Side-chain swaps in a minibinder against a bacterial response regulatory domain-containing protein

The target is a bacterial response regulatory domain-containing protein: MNVLIVDDALVIRKNLTKFFNNLGHKVLSEAKNGAEAVVLCKTINEKIDLITMDITMPEMDGIEATKLIKEILPDVNIIMITSHGQEELVSESLKVGAKNFVLKPITEEKLEHVIGTLYKEYAKEEDEELIDEA

The starting minibinder is: LREEIRRELRRRLRAFREKRRRGGEEEEDEQEFRQALVSFAYKTIKEFLRRNGLSPEGDYAFFAELLDIAADVIRELLAEWRRER

Predicted complex (target, then binder):
């Protein structure tokens, strides 16, 4: 899969890049905030299959970025990266088009599991998938 | 005015590209070049909003329009970059 990583923390972006590479996926680019992610989605020629999106960021949070990106790339899978206590934000992100979420701390195993769930499902039944990740 | 903003962004992004070339930085990868243009455009938009007493949160529709203009200019510069290869 071709992946875009969106997170304002360099350490998190480096860890995610390592995990995706180990799992055999290609990281096309990284964004430090939602606004840069939106511009990248408008300018990258390759198909973006997956976006990991930090839920809280300055200026343009992950929910607003998800909304705009789904308008640009309706078929992209967006997985929210979240922390404890952010359940309302997670619920809102799913309503605007995010596919699933991963709780910090992020591990290669967690990432592999979430990706595996997406890969096993045929696209047409995806709305019900989110219940199984609880 | 949208055209005036586009003209200013184009001017600034072209100046950034020229400074990058003179700084001895080599553009071997399209992804690195795109990311540099995106980062610079974002900073430029933030400064424009701040200078005019605006914020992204105050008008997300306007902020999204500025991002669209930046994307247009960046696509132009990327097309030029590809022709030079």
């Amino acid at each position: 899969m071709n992946v875009l990583i969106v997170d304002d923390a360099l350490v998190i972006r480096k860890n995610l890049t390592k995990f995706f590479n180990n799992l055999g996926h290609k990281v096309l680019s990284e964004a430090k905030n939602g606004a840069e992610a939106v511009v990248l989605c408008k300018t990258i020629n390759e198909k973006i299959d997956l976006i990991t999106m930090d839920i809280t960021m300055p200026e343009m949070d992950g929910i607003e970025a998800t909304k705009l990106i789904k308008e640009i790339l309706p078929d992209v899978n967006i997985i929210m990266i979240t922390s404890h206590g952010q359940e309302e934000l997670v619920s809102e992100s799913l309503k605007v088009g995010a596919k699933n979420f991963v709780l910090k701390p992020i591990t290669e195993e967690k990432l592999e599991h979430v990706i595996g769930t997406l890969y096993k499902e045929y696209a047409k039944e995806e709305d019900e998938e989110l219940i199984d990740e609880a | 005015l949208r055209e005036e903003i586009r003209r200013e962004l184009r001017r600034r992004l072209r100046a950034f590209r020229e400074k990058r070339r003179r700084g001895g930085e080599e553009e071997e990868d399209e992804q690195e070049f795109r990311q540099a243009l995106v980062s610079f455009a974002y900073k430029t938009i933030k400064e424009f909003l701040r200078r005019n007493g605006l914020s992204p949160e105050g008008d997300y529709a306007f902020f999204a329009e500025l991002l669209d203009i930046a994307a247009d200019v960046i696509r132009e510069l990327l097309a030029e970059w590809r022709r030079e290869r």

Every structure and outcome here is a prediction, and none rests on a measurement.

1. The first variant swaps binder arginine 34 to asparagine, serine 39 to asparagine and tyrosine 42 to arginine, all in helix 2. In the starting baseline, Arg34 touches target Leu40, Thr43 and Ile44, Ser39 grazes target Lys32 and Glu36, and Tyr42 meets target Asn33, Ala35, Glu36 and Glu59. The calculation strongly disfavors this variant. It cannot be placed reliably on the target, so contacts offer no explanation.

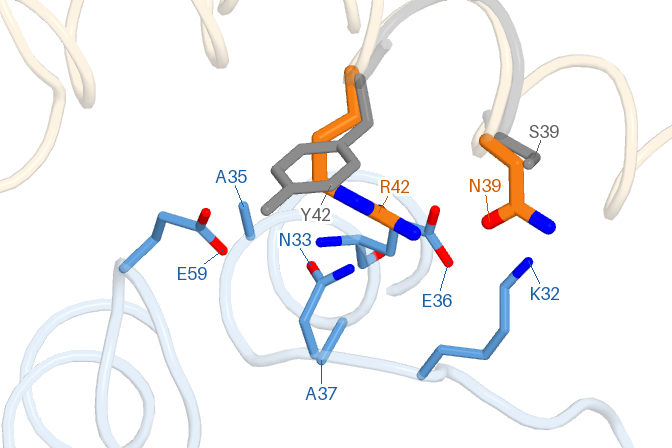
Tyrosine 42 to arginine and serine 39 to asparagine, overlaid on the baseline pose, with old side chains gray, new ones orange and target residues, including Lys32, Glu36 and Glu59, blue. Dashes in these pictures mark polar contacts in a single prediction; the text goes by what most predictions agree on, which may be fewer bonds.

2. Binder arginine 2, away from the interface in helix 1, changes to serine, and tyrosine 42, which hydrogen-bonds to target Glu59, to valine. The pair is predicted to boost binding and enters the baseline. Val42 gives up the hydrogen bond but still touches target Ala35 and Glu36. Since Ser2 makes no contact, the likelier cause is that a compact nonpolar group suits this patch.

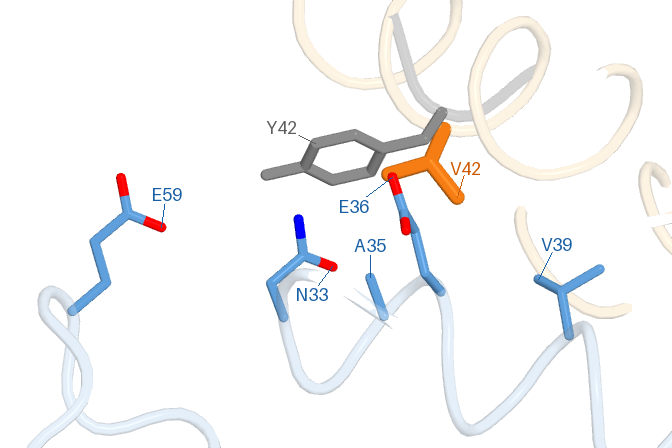
Tyrosine 42 to valine, near target Asn33, Ala35, Glu36 and Glu59.

3. This variant takes valine 38 to asparagine and, in helix 3, arginine 75 to glutamate. Binder Val38 rests against target Glu36, Val39 and Leu40, while Arg75 hydrogen-bonds to the backbone of target Lys42. A much weaker binder is expected. Asn38 bonds to the target's Glu36 backbone but leaves Leu40, and Glu75 cannot donate arginine's hydrogen bond. Either loss could matter.

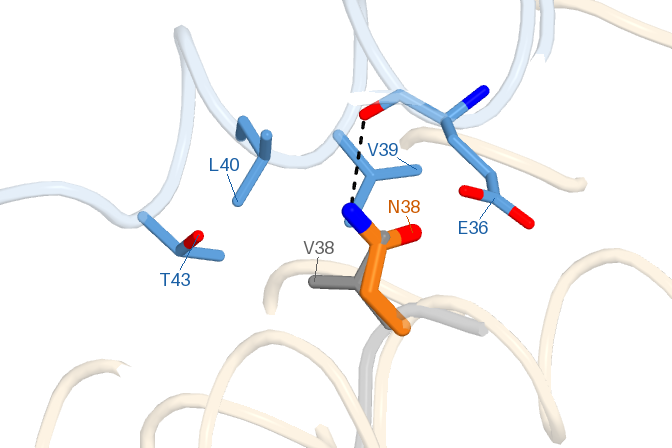
Valine 38 to asparagine, beside target Glu36, Val39 and Leu40.

4. Four binder swaps come together: arginine 34 to lysine, glutamine 35 to serine, loop glutamate 57 to arginine and isoleucine 74 to valine. Arg34 and Ile74 touch target Thr43, Gln35 bonds to target Ser29, and Glu57 lies against target Glu59. The variant underperforms in silico. Arg57 gains a salt bridge to target Glu64, but the three shorter side chains all shed contacts, which may outweigh it.

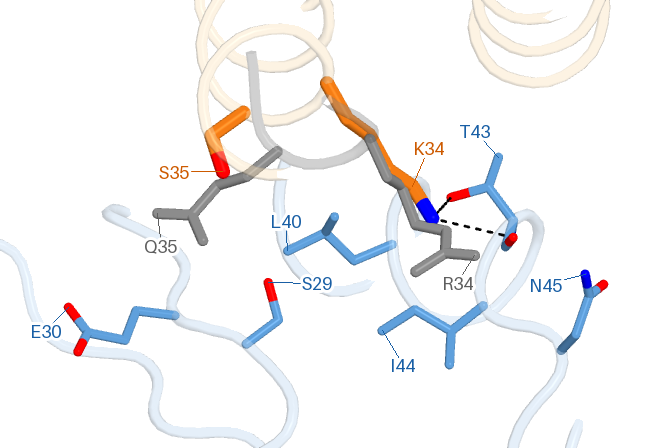
Arginine 34 to lysine and glutamine 35 to serine, with target Ser29, Leu40 and Thr43.

5. The binder's glutamine 31 changes to asparagine, serine 39 to arginine, isoleucine 45 to serine and tyrosine 60 to methionine. Only Tyr60 has substantial contacts, with target Glu64 and Leu68. The calculation favors the combination, which becomes the baseline. Binder Met60 lies against target Met60 and Glu64, and binder Phe63 also reaches that methionine. This nonpolar cluster may compensate for placing Arg39 near the target's like-charged Lys32, though no swap is isolated.

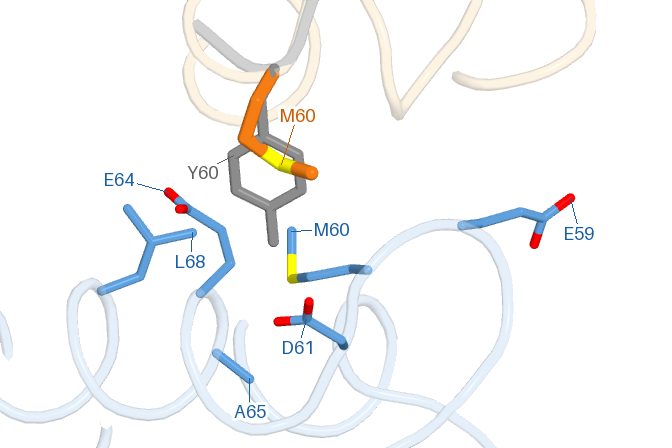
Tyrosine 60 to methionine, among target Met60, Glu64 and Leu68.

6. Binder asparagine 31, which only brushes target Leu28 and Glu46, goes to aspartate, and aspartate 68, salt-bridged to target Lys42, to proline. These swaps are predicted to diminish binding. Asp31 gains a hydrogen bond to target Ser29, but the salt bridge disappears. Proline also lacks a backbone amide hydrogen and may strain helix 3.

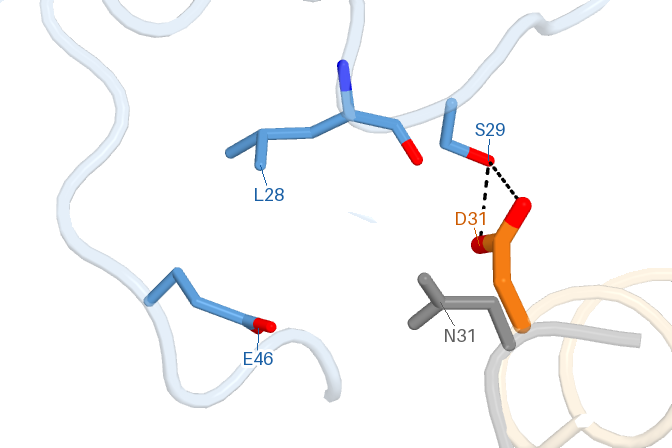
Asparagine 31 to aspartate, near target Leu28, Ser29 and Glu46.

7. The swaps are valine 38 to alanine and glutamate 57 to lysine. Binder Val38 covers target Glu36, Val39 and Leu40, and Glu57 bonds to the backbone of target Glu59. Predicted binding is essentially unchanged, and the baseline stays. Ala38 retains target Val39 and Leu40, suggesting that these nonpolar contacts are the useful ones. Lys57 loses the hydrogen bond but removes a negative charge beside an acidic residue, so effects may cancel.

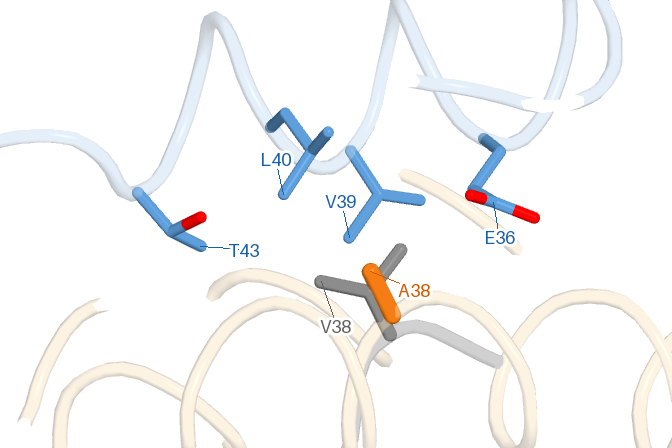
Valine 38 to alanine, facing target Glu36, Val39 and Leu40.

8. This variant combines valine 42 to threonine, glutamate 57 to histidine, methionine 60 to valine and aspartate 68 to asparagine. The old residues' target partners include Ala35, Glu59, Met60 and Lys42, respectively. It underperforms badly in silico. Binder Thr42 and His57 preserve their contacts, but Val60 no longer reaches target Met60, and Asn68 trades a salt bridge for a hydrogen bond. Those losses are plausible causes, as is the added polarity of Thr42.

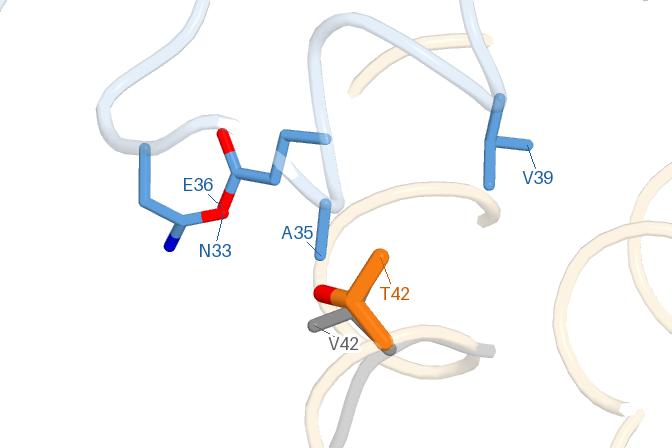
Valine 42 to threonine, beside target Ala35 and Glu36.

9. Binder arginine 34 changes to glutamine, valine 42 to glutamate and arginine 82 to leucine. Arg34 spans target Leu40, Thr43 and Ile44, Val42 sits on target Ala35 and Glu36, and Arg82 skims target Asn45. The result is expected to be a far weaker binder. Gln34 keeps most of its partners and Leu82 has none. Glu42 brings negative charge close to target Glu36 and Glu59, making repulsion a likely contributor.

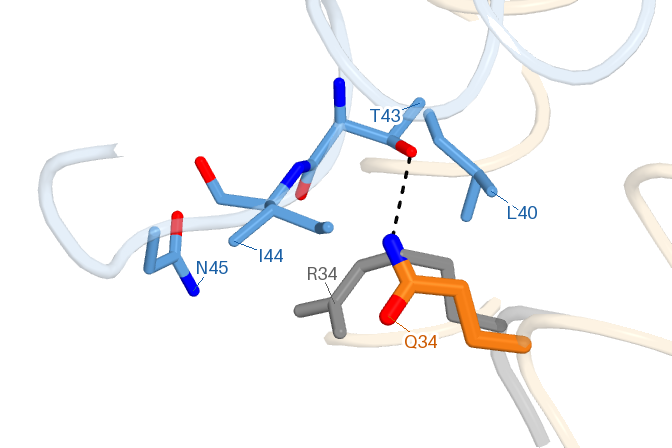
Arginine 34 to glutamine, with target Leu40, Thr43 and Ile44.

10. Here valine 38 goes to aspartate, isoleucine 74 to valine and arginine 75 to methionine. Binder Val38 contacts the patch around target Leu40, while Ile74 and Arg75 lean on target Thr43. The calculation disfavors the set. Asp38 bonds to target Thr43 but abandons Leu40, Val74 keeps its contact, and Met75 loses the bond to the target's Lys42 backbone. A carboxylate probably fits poorly on the nonpolar patch.

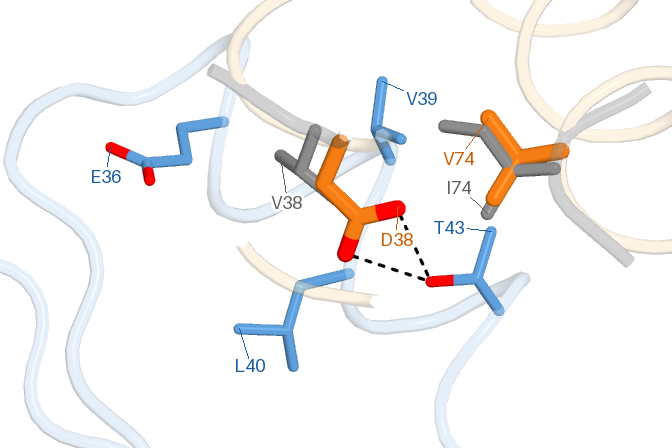
Valine 38 to aspartate and isoleucine 74 to valine, near target Val39, Leu40 and Thr43.

11. In helix 3, leucine 67 changes to valine and arginine 82 to lysine. Binder Leu67 nestles against target Ala35 and Val39, whereas Arg82 hardly reaches target Asn45. The pair is predicted to diminish binding. Lys82 remains marginal, and Val67 exchanges target Ala35 for target Val38, suggesting that leucine's longer reach is valuable.

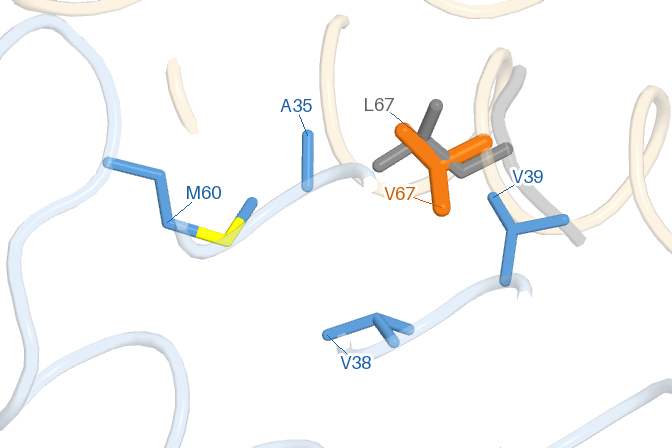
Leucine 67 to valine, against target Ala35, Val38 and Val39.

12. The variant carries arginine 34 to valine, methionine 60 to histidine, phenylalanine 63 to isoleucine and alanine 71 to isoleucine. Binder Arg34 bonds to target Thr43, binder Met60 and Phe63 share target Met60, and Ala71 touches target Lys42. In silico it underperforms by a wide margin. Ile71 gains contacts, but Val34 retains only packing against target Thr43, and His60 and Ile63 both disengage. Dismantling the nonpolar cluster probably contributes.

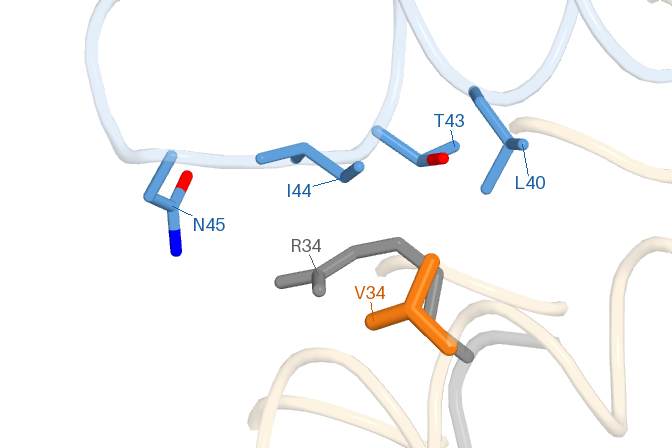
Arginine 34 to valine, beside target Leu40, Thr43 and Ile44.

13. Binder phenylalanine 63, lying on target Ala35 and Met60, goes to tryptophan, and aspartate 68, paired with target Lys42, to leucine. The calculation has no clear preference, so the baseline is retained. Trp63 preserves the aromatic packing, while Leu68 touches target Lys42 and Ile72. Binder Asp72 takes over the salt bridge, which may explain why removing Asp68 is tolerated here.

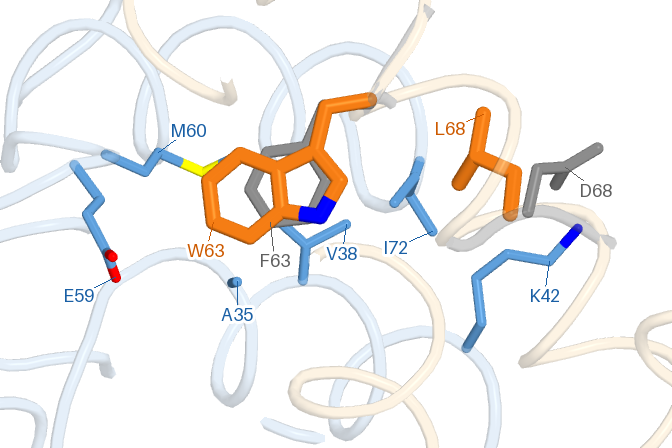
Phenylalanine 63 to tryptophan and aspartate 68 to leucine, with target Ala35, Lys42, Met60 and Ile72.

14. The swaps are glutamate 57 to proline, alanine 64 to leucine and arginine 75 to alanine. Binder Glu57 and Arg75 bond to the target backbone at Glu59 and Lys42, respectively, and Ala64 touches target Leu68. A weaker binder is expected. Both hydrogen bonds vanish and Ala75 loses contact altogether, while Leu64 finds no new partner that might repay those losses.

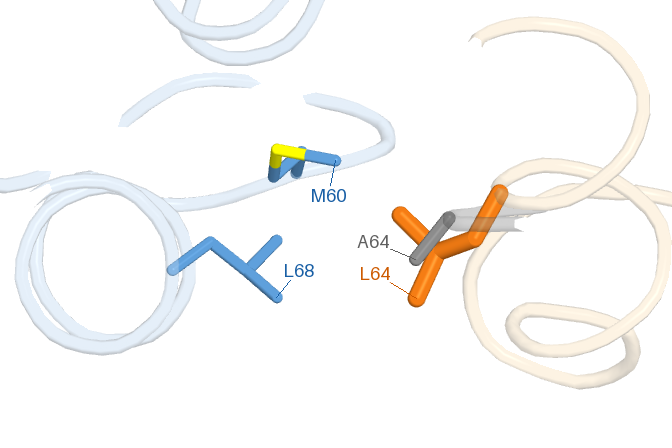
Alanine 64 to leucine, near target Met60 and Leu68.

15. This variant takes arginine 34 to alanine, lysine 46 to valine and alanine 64 to valine. Binder Arg34 lies across target Leu40, Thr43 and Ile44, Lys46 forms a salt bridge with target Glu59, and Ala64 meets target Leu68. It outperforms in silico and becomes the baseline. Ala34 keeps little contact, and the valines retain their neighbors without the salt bridge. Binder Asn31 gains a hydrogen bond to target Glu46, and Gln35 packs against target Glu30. Helix 2 may settle better, but the contacts do not fully explain the gain.

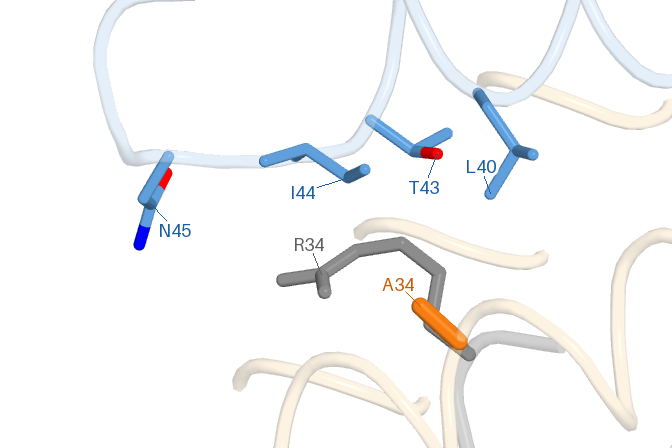
Arginine 34 to alanine, beside target Leu40, Thr43 and Ile44.

16. Binder valine 46, which touches target Glu59, changes to arginine, and leucine 67, which touches target Ala35 and Val39, to alanine. Together they are predicted to diminish binding sharply. Arg46 forms no salt bridge with target Glu59, and Ala67 contacts only target Lys42. As in variant 11, shortening Leu67 appears to remove useful packing.

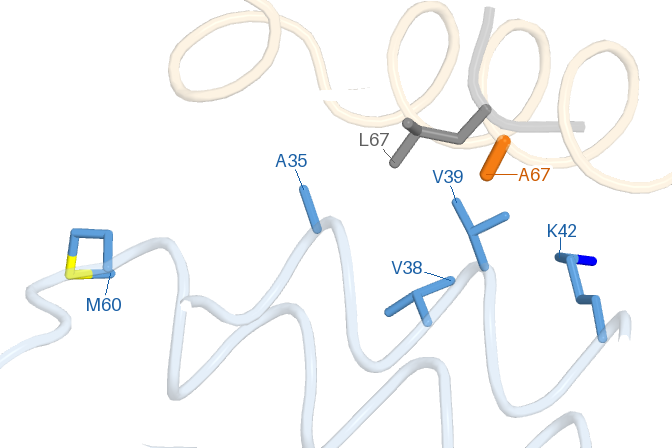
Leucine 67 to alanine, with target Ala35, Val39 and Lys42.

17. The binder's glutamine 35 goes to arginine, valine 38 to alanine, arginine 39 to tyrosine and arginine 82 to phenylalanine. Gln35 hydrogen-bonds to target Ser29 and Glu30, Val38 and Arg39 touch target Glu36, and Arg82 grazes target Asn45. The variant is heavily disfavored by the calculation. Arg35 replaces its hydrogen bonds with a salt bridge to target Glu30, Tyr39 loses one to target Glu36, and Phe82 makes no contact. Because Ala38 is tolerated in variant 7, the other swaps seem likelier causes.

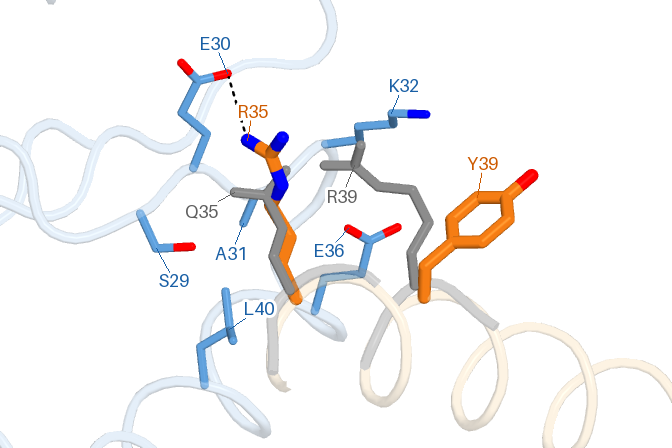
Glutamine 35 to arginine and arginine 39 to tyrosine, near target Ser29, Glu30, Lys32 and Glu36.

18. Binder isoleucine 5, outside the interface in helix 1, changes to aspartate, and aspartate 68, salt-bridged to target Lys42, to asparagine. The variant is expected to be a weaker binder. Asn68 offers that lysine only a hydrogen bond, so lost charge pairing is a plausible reason. Asp5 does not touch the target but could unsettle the binder's fold.

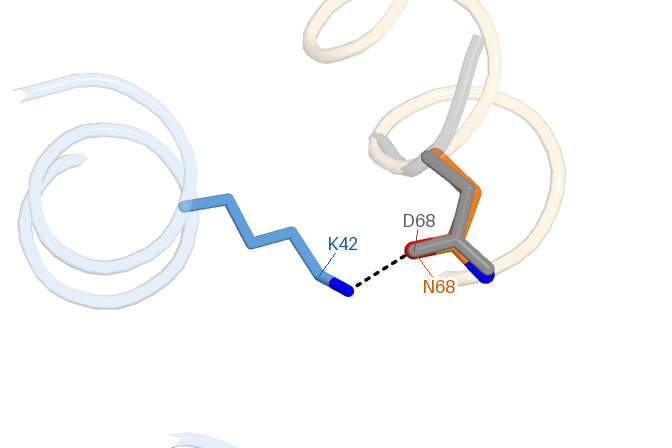
Aspartate 68 to asparagine, facing target Lys42.

The best design is variant 15, which also inherits the swaps of variants 2 and 5 and is expected to be a much stronger binder than the start: LSEEIRRELRRRLRAFREKRRRGGEEEEDENEFAQALVRFAVKTSVEFLRRNGLSPEGDMAFFVELLDIAADVIRELLAEWRRER

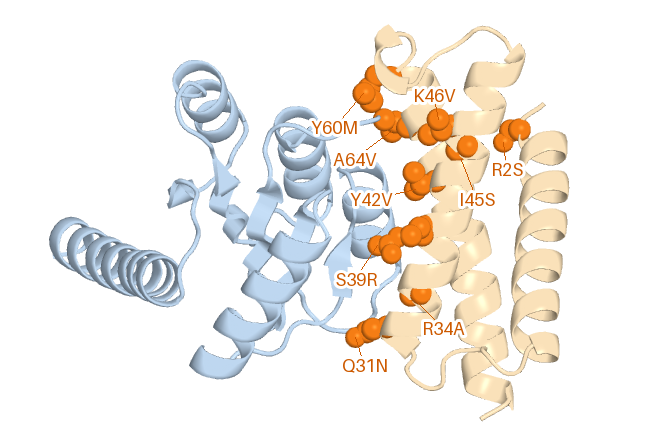
The final complex, with the target pale blue, the binder pale orange and side chains that differ from the start as orange spheres.

The predictions favor a binder that presents a mostly nonpolar face from helices 2 and 3. Compact side chains at binder positions 38 and 42 suit the target helix from Ala35 to Leu40. Binder Met60 and an aromatic residue at 63 cover target Met60, Val64 meets target Leu68, and Leu67 reaches target Ala35 and Val39.

Around this face, the favored design uses binder Asn31 and Gln35 for hydrogen bonds, Asp68 to pair with target Lys42, Arg75 to bond to that lysine's backbone, and Ile74 to cover target Thr43. Binder Arg34 and Lys46 appear dispensable despite their contacts.

The predictions argue against polar or charged groups at binder positions 38 and 42, shorter side chains at 60, 63 and 67, proline within helix 3, and leaving target Lys42 without an acidic partner. Because every variant combines swaps, each of these preferences remains an inference.